# Mutating a minibinder against an outer membrane beta-barrel protein

The target, an outer membrane beta-barrel domain-containing protein from Gammaproteobacteria, poses a problem of mixed chemistry. Its site combines a strand edge open to backbone hydrogen bonding, patches of aliphatic and aromatic side chains, and scattered acidic groups. A binder has to cover the nonpolar surface without leaving the polar groups stranded.

Target sequence: MKKLLLVSLLGTVAATTANAGSTTIQPYVGAGYTFLNNDNVDVHFLGLTGGLQFNEYVGAEVFWNKSVNDIEFDGDLEELGVRTDADVQYYGIGLTAKYPLANNFYAKGMAGYARVDLDVDATYQGYTVSASEDDSGLIIQAGAGYNFTPNLAAEVAYTHVNAFDGFNGVNAQLKYNF

Starting binder sequence: QKIDVDNVDDPEDQIIVVEILMKLLEAAIKKDPEEAEKIRKDLEKAVEKIKKGENAKDELKEIAKKLIIILFFKKKKN

A model of the two together, with the target as the first chain:
Amino acid sequence: MKKLLLVSLLGTVAATTANAGSTTIQPYVGAGYTFLNNDNVDVHFLGLTGGLQFNEYVGAEVFWNKSVNDIEFDGDLEELGVRTDADVQYYGIGLTAKYPLANNFYAKGMAGYARVDLDVDATYQGYTVSASEDDSGLIIQAGAGYNFTPNLAAEVAYTHVNAFDGFNGVNAQLKYNF
Amino acid sequence: QKIDVDNVDDPEDQIIVVEILMKLLEAAIKKDPEEAEKIRKDLEKAVEKIKKGENAKDELKEIAKKLIIILFFKKKKN
Repeated sequence: MKKLLLVSLLGTVAATTANAGSTTIQPYVGAGYTFLNNDNVDVHFLGLTGGLQFNEYVGAEVFWNKSVNDIEFDGDLEELGVRTDADVQYYGIGLTAKYPLANNFYAKGMAGYARVDLDVDATYQGYTVSASEDDSGLIIQAGAGYNFTPNLAAEVAYTHVNAFDGFNGVNAQLKYNF
Repeated sequence: QKIDVDNVDDPEDQIIVVEILMKLLEAAIKKDPEEAEKIRKDLEKAVEKIKKGENAKDELKEIAKKLIIILFFKKKKN
């Protein structure tokens, strides 16, 4: 169910742009990197984004990001003979806002809803015990982007995910507008 | 061997889970001693249920969740 949201948005027909107005809804995809931290752990993500830009200012997107680093909770666990491995992903949907700046720069914001899935394995004396948790909450981004061409942009944004006790960090994406 | 806390029904596996949770609890004491003490009492109750031959799966699952939250998310303020 959760991953169907990305497919649904990518498959959304832009026929509503027959709003014979002045704007065409512009689909886009992106790939990027996110670093998030909650003062206990650092998590590095790779991720995909798909979205629709409804006009020059406003759009909507879905995102999915999966951790790619070895996540270690605490050096004290290793001292006790416990190895931990954790896997984190976050995904969701958001509304975006863009505001043109000088030249090809623009300001970018996003507010949305994200879920964070956490899977933890703890290994002690040859036994592995696993547990999983999830939480959801508000995601907010604020940053800037640069249009290399009408079809290609890069974005960097401060990111806050209000799930578990809060994560903060930076997202960087390369976006292709169709 | 991998034991999923969310699905542990075998009493022998529950004992193994308890051993690992006790190690996680030792680490959690350093981050949040008050909550760790509450969790220690919960773990003692789960052990008593296992000794009686009762299934402590739900208790162990809740304890694991609390410990993960402390170890992954709790931090001391500087």

All structures and binding effects described here are computed, and none has been measured. Target residues are labelled as such, and all others belong to the 78-residue binder.

In the starting model, the binder's first strand pairs with target T128 and S130. Helix 1 runs across target Y124, Y127 and L77, while helix 3 meets target F73, L118 and F167. Each variant is compared with the parent, the best design so far.

1. Mutating K to H at position 2, I to M at position 16 and F to D at position 73 leaves predicted binding about the same. H2 trades a salt bridge with target D121 for a hydrogen bond to target S130, and M16 still rests on target Y127. D73 loses target L118 and F167 but gains a backbone hydrogen bond to target N40. Gains and losses may cancel, and the parent stays.

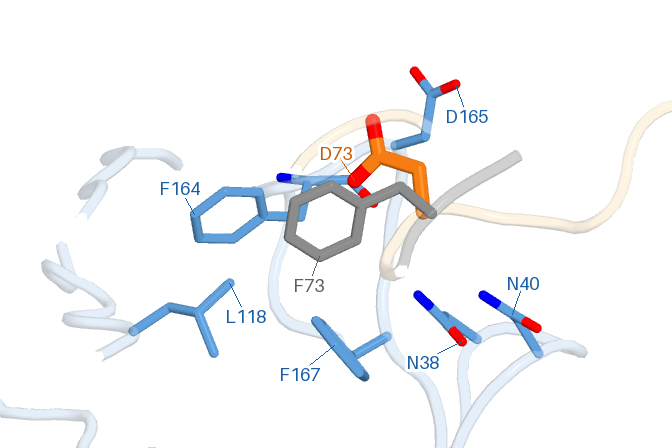
F to D at position 73 near target N40, L118, F164 and F167, with the old side chain gray, the new one orange and target residues blue. In every panel, a dashed line is a polar contact in that particular model; a bond that most other predictions lack is treated as absent in the text.

2. With K to R at position 31 and L to Y at position 71, the modelled interface improves. R31, in helix 1, gives up a hydrogen bond to target N40 for one to the backbone of target F73 and a salt bridge with target D74. Y71, in helix 3, keeps target F73, reaches target L77 and bonds to target N40 through the backbone. Arginine can serve several acceptors and tyrosine covers more surface, so either could contribute. This variant becomes the parent.

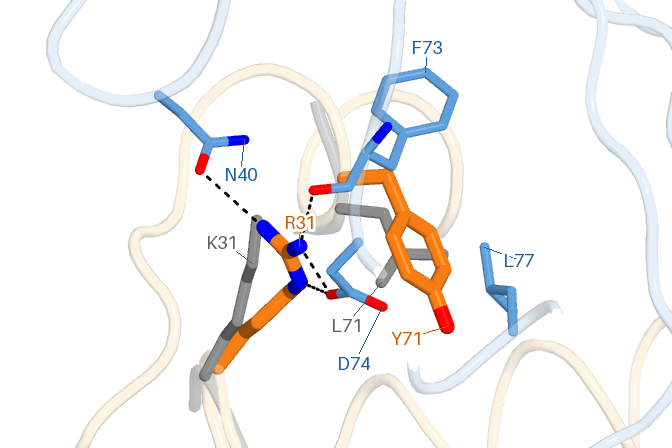
L to Y at position 71 and K to R at position 31, with target N40, F73, D74 and L77.

3. The variant with D to N at position 6 and I to Q at position 69 ranks worse. N6 gains a hydrogen bond to target S132 and Q69 gains one to target E133, but the isoleucine's packing against target E133 and F164 disappears. Exposed hydrogen bonds compete with water and may not repay that loss.

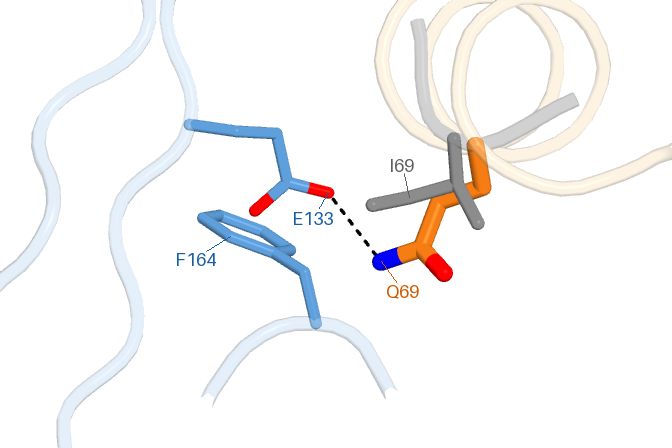
I to Q at position 69, with target E133 and F164.

4. Computed binding goes down sharply with E to K at position 19 and A to R at position 64. K19 loses the glutamate's contact with target Y124. R64 forms a salt bridge with target E133, yet nearby I68 comes away from target L118, V120 and A131. The new ion pair may come at the expense of helix 3 packing.

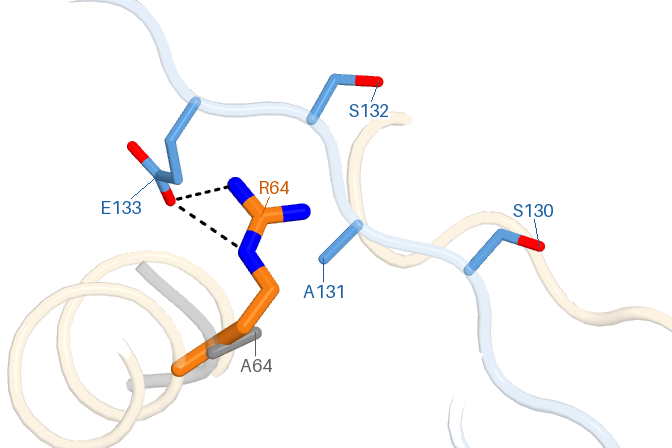
A to R at position 64, with target A131, S132 and E133.

5. Changing K to H at position 2 and V to Y at position 5 ranks far worse. In the parent, K2 pairs with target D121 and the V5 backbone bonds to target S130. The variant has no reliably modelled binding mode, so contacts cannot explain the result. Since H2 appeared in a neutral variant, the bulky tyrosine is the likelier cause.

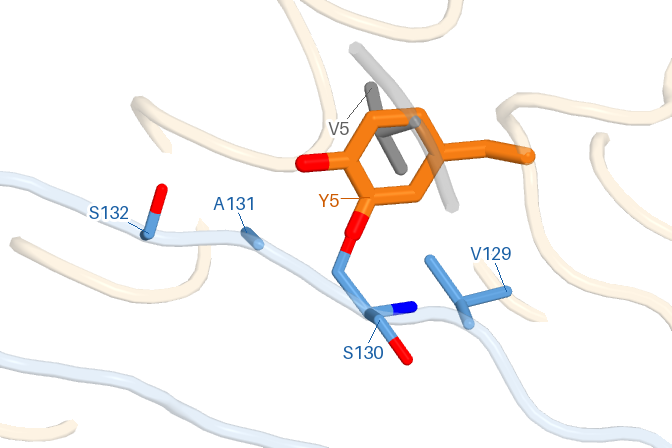
V to Y at position 5, with target V129, S130, A131 and S132.

6. Together, K to R at position 65 and K to Q at position 74 are expected to hurt. R65 keeps the lysine's salt bridge with target E133. Q74 gains a backbone hydrogen bond to target N40, while Y71 loses its own and R31 loses its bond to target F73. Even conservative mutations can apparently unsettle neighbouring contacts.

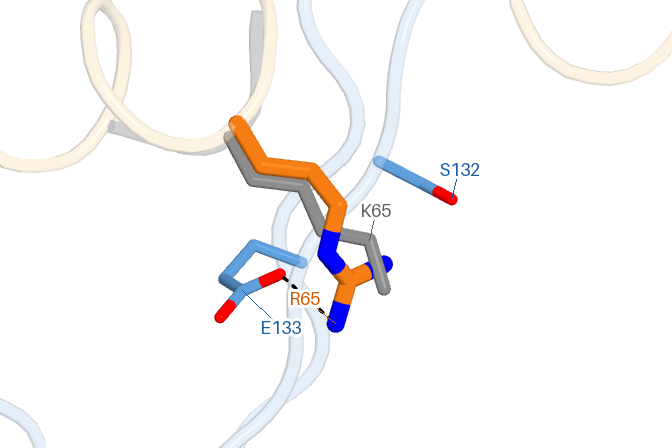
K to R at position 65, with target S132 and E133.

7. The modelled interface deteriorates greatly with I to S at position 68 and F to I at position 72. S68 only grazes target L118 and V120, where isoleucine sat snugly. I72 retains target F73 and L118 but loses target V41, I71, A86, V88 and V120. These smaller side chains probably leave a broad hydrophobic patch underfilled.

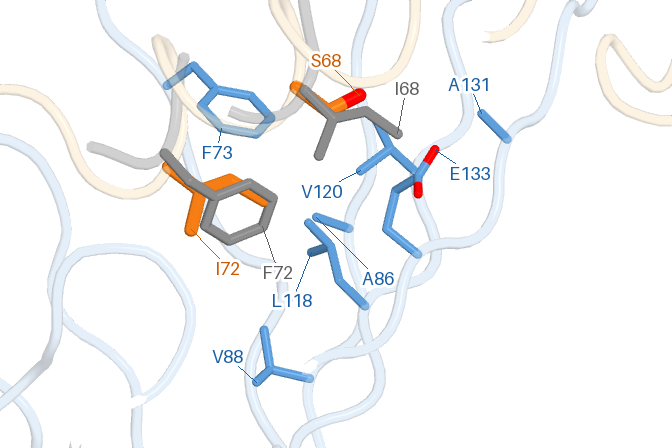
F to I at position 72 and I to S at position 68, with target F73, A86, V88, L118 and V120.

8. A variant carrying I to Y at position 20 and Y to I at position 71 ranks far worse. The parent's I20 nestles among target Y124, Y127 and V129, and Y71 spans target F73 and L77. Crowding at one site or lost coverage at the other is plausible, but the predicted complex is too uncertain to tell.

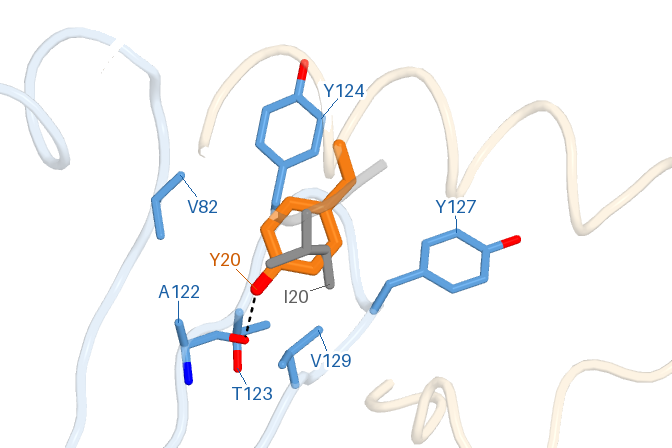
I to Y at position 20, with target Y124, Y127 and V129.

9. With K to H at position 2, I to H at position 3 and F to I at position 73, the binder is predicted to bind more weakly. H2 loses the salt bridge to target D121, and I73 loses target N38, L118 and F167. The backbones of H3 and V5 both let go of target S130, and V5 bonds to target T128 instead. Since a neutral variant also changed positions 2 and 73, the shifted strand pairing is the leading suspect.

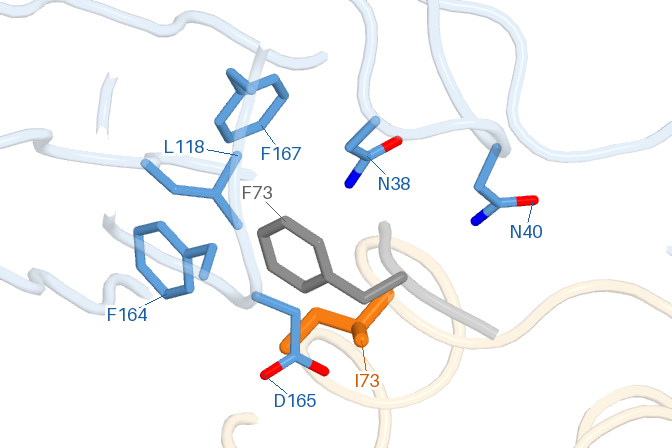
F to I at position 73, with target N38, L118, F164, D165 and F167.

10. Computed binding goes down with E to K at position 19 and A to V at position 64. K19 again leaves target Y124, and V64, like alanine, only brushes target A131. I68 loses the same packing as in variant 4. Both variants carry K19 and enlarge position 64, so the two effects cannot be separated.

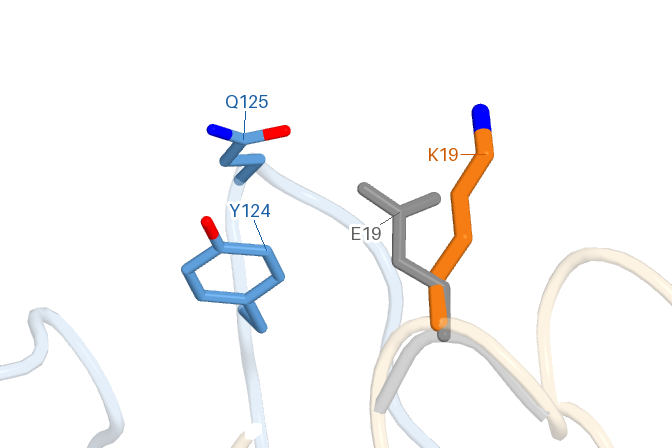
E to K at position 19, with target Y124 and Q125.

11. Mutating I to H at position 3 and R to H at position 31 is expected to hurt severely. H3 leans on target Y127 but loses its backbone bonds to target T128 and S130, and Q1 and V5 also come unpaired. H31 keeps just a hydrogen bond to target D74 in place of arginine's salt bridge and backbone bond. Both H3 variants disturb the pairing, suggesting that the strand prefers a beta-branched residue here.

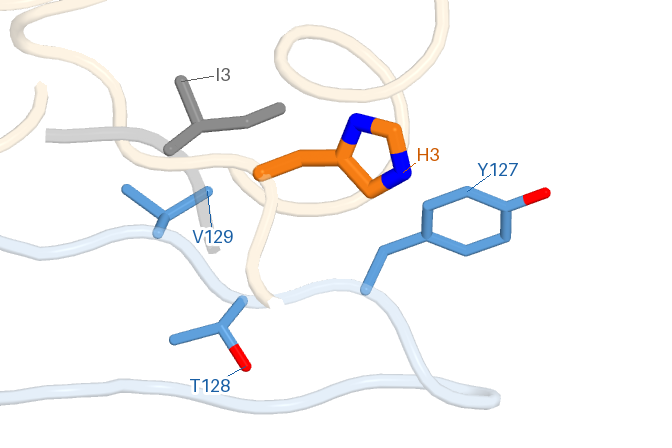
I to H at position 3, with target Y127, T128 and V129.

12. The variant with D to N at position 4 and K to L at position 23 is predicted to bind more tightly. The contacts do not show why: N4 remains marginal to target S130, and L23 lies against target V82 and Y124, as lysine did. Leucine may suit those nonpolar neighbours better, and asparagine removes a negative charge facing an acidic target. Both mutations pass into the new parent.

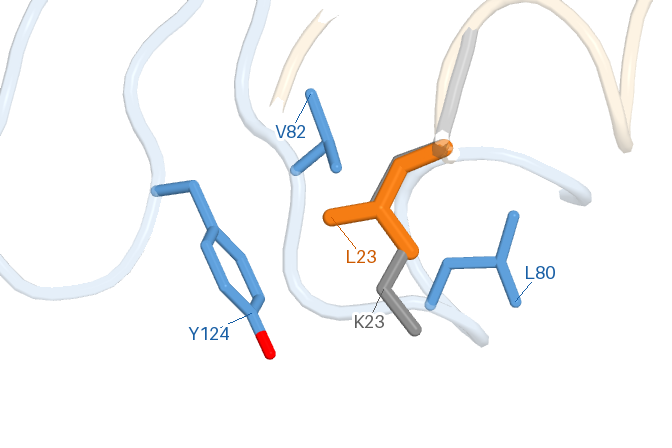
K to L at position 23, with target L80, V82 and Y124.

13. Combining I to V at position 3, L to R at position 24 and K to R at position 76 ranks far worse. V3 preserves the strand pairing. R24 keeps target L77 but loses target A122, and the salt bridges from positions 30 and 76 to target D76 both vanish. Placing a charge in leucine's nonpolar seat is a plausible cause.

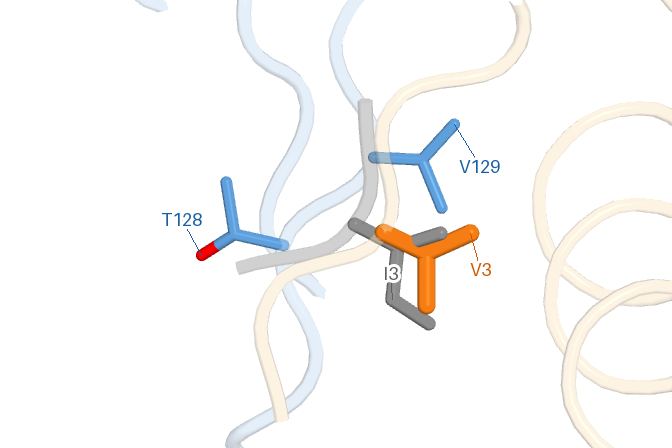
I to V at position 3, with target T128 and V129.

14. The modelled interface deteriorates badly with I to K at position 15 and L to F at position 24. Position 15 has no lasting target contact either way, and F24 touches target L77 and A122 just as leucine did. Elsewhere, I20 loses target Y127 and R31 loses its bond to target F73. The larger ring may displace helix 1, although an indirect effect of K15 is possible.

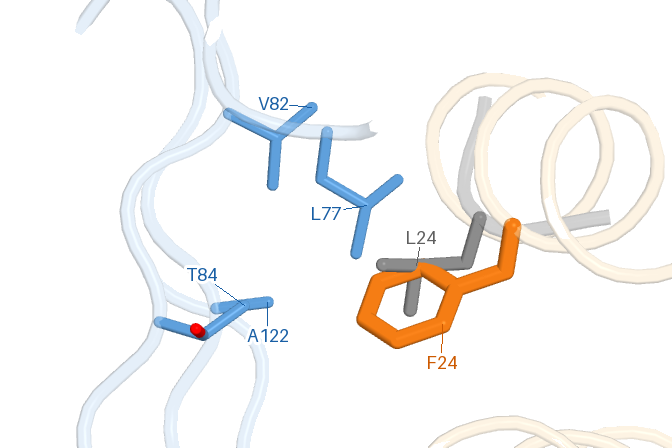
L to F at position 24, with target L77, V82, T84 and A122.

15. With D to N at position 6 and A to V at position 27, computed binding goes down steeply. N6 again bonds to target S132, and V27 adds target D74 and D76 to alanine's contact with target L77. However, E26 loses target L80, I68 loses target L118 and F72 loses target V120. Valine may act as a wedge that props the helices away.

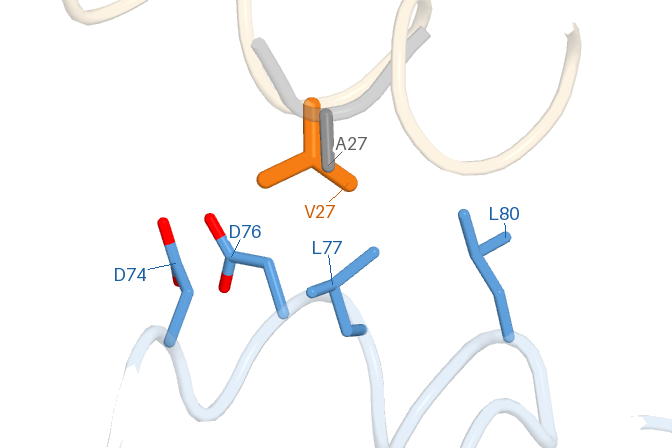
A to V at position 27, with target D74, D76, L77 and L80.

16. Changing I to T at position 20 and K to R at position 75 ranks worse. T20 retains target V129 but loses target Y124 and Y127. R75 keeps the lysine's hydrogen bond to the backbone of target D39, though it packs less. Threonine is probably too short and polar to engage the two rings.

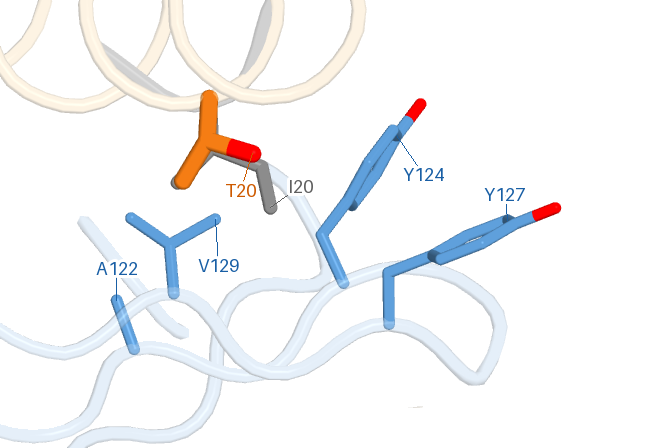
I to T at position 20, with target Y124, Y127 and V129.

17. The mutations Q to N at position 1, V to A at position 8 and K to P at position 75 are together expected to help. N1 keeps glutamine's contacts with target Y127 and T128, position 8 stays off the interface, and P75 gives up the bond to target D39. The contacts do not explain the gain, though proline might stiffen the loop after helix 3. This variant becomes the parent.

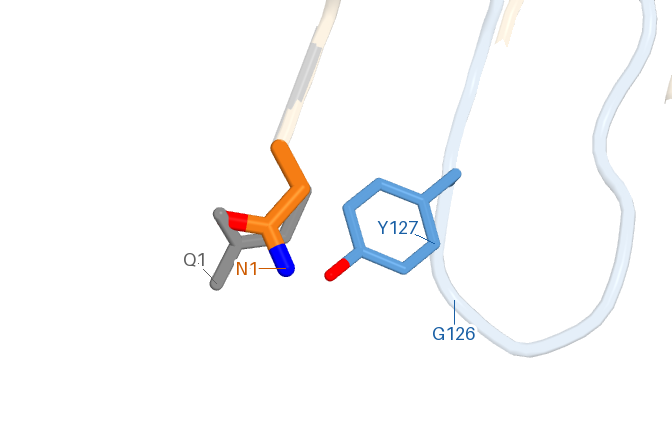
Q to N at position 1, with target G126 and Y127.

18. The variant with A to V at position 27 and K to S at position 30 is predicted to bind far more weakly. V27 again presses on target D74, D76 and L77, and E26 again loses target L80. S30 cannot reach target D76, so the lysine's salt bridge disappears. Crowding by valine would fit both V27 variants, though neither isolates it.

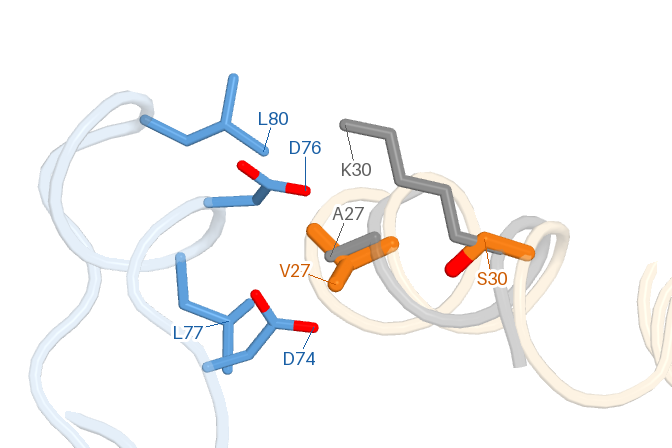
A to V at position 27 and K to S at position 30, with target D74, D76, L77 and L80.

The best design is variant 17, which also carries the mutations of variants 2 and 12. It ranks far better than the start, and its interface is modelled with confidence.

Final binder sequence: NKINVDNADDPEDQIIVVEILMLLLEAAIKRDPEEAEKIRKDLEKAVEKIKKGENAKDELKEIAKKLIIIYFFKPKKN

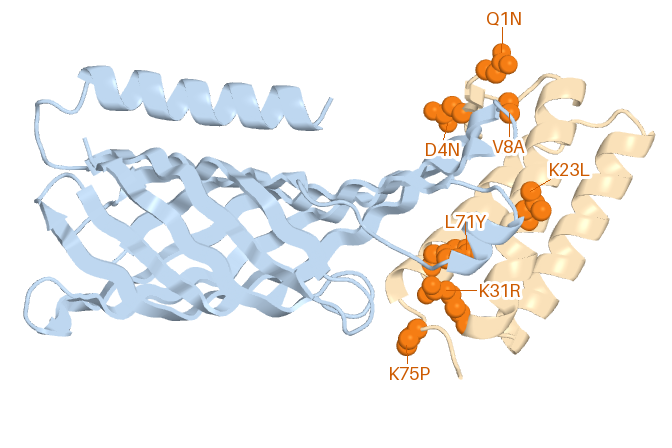
The whole final complex, with the target pale blue, the binder pale orange and side chains that differ from the start as orange spheres.

Since the mutations came in groups, preferences at single positions are inferences. Along the first strand, the predictions favor intact backbone pairing of positions 1, 3 and 5 with target T128 and S130, with isoleucine at 3 and valine at 5.

On helix 1, they favor medium aliphatic side chains: I20 among target Y124, Y127 and V129, L23 against target V82, and L24 against target L77 and A122. Position 27 appears to need alanine's small size. K30 and R31 supply positive charge for target D76 and D74.

On helix 3, they favor large, mostly nonpolar residues: I68 on target L118 and V120, I69 on target F164, Y71 across target F73 and L77, and F72 in the broad patch around target V88. Position 73 seems more tolerant.

The predictions argue against extra bulk at positions 5, 24, 27 and 64, small polar residues at 20 and 68, histidine at 3, and new hydrogen bonds or salt bridges gained at the cost of hydrophobic packing.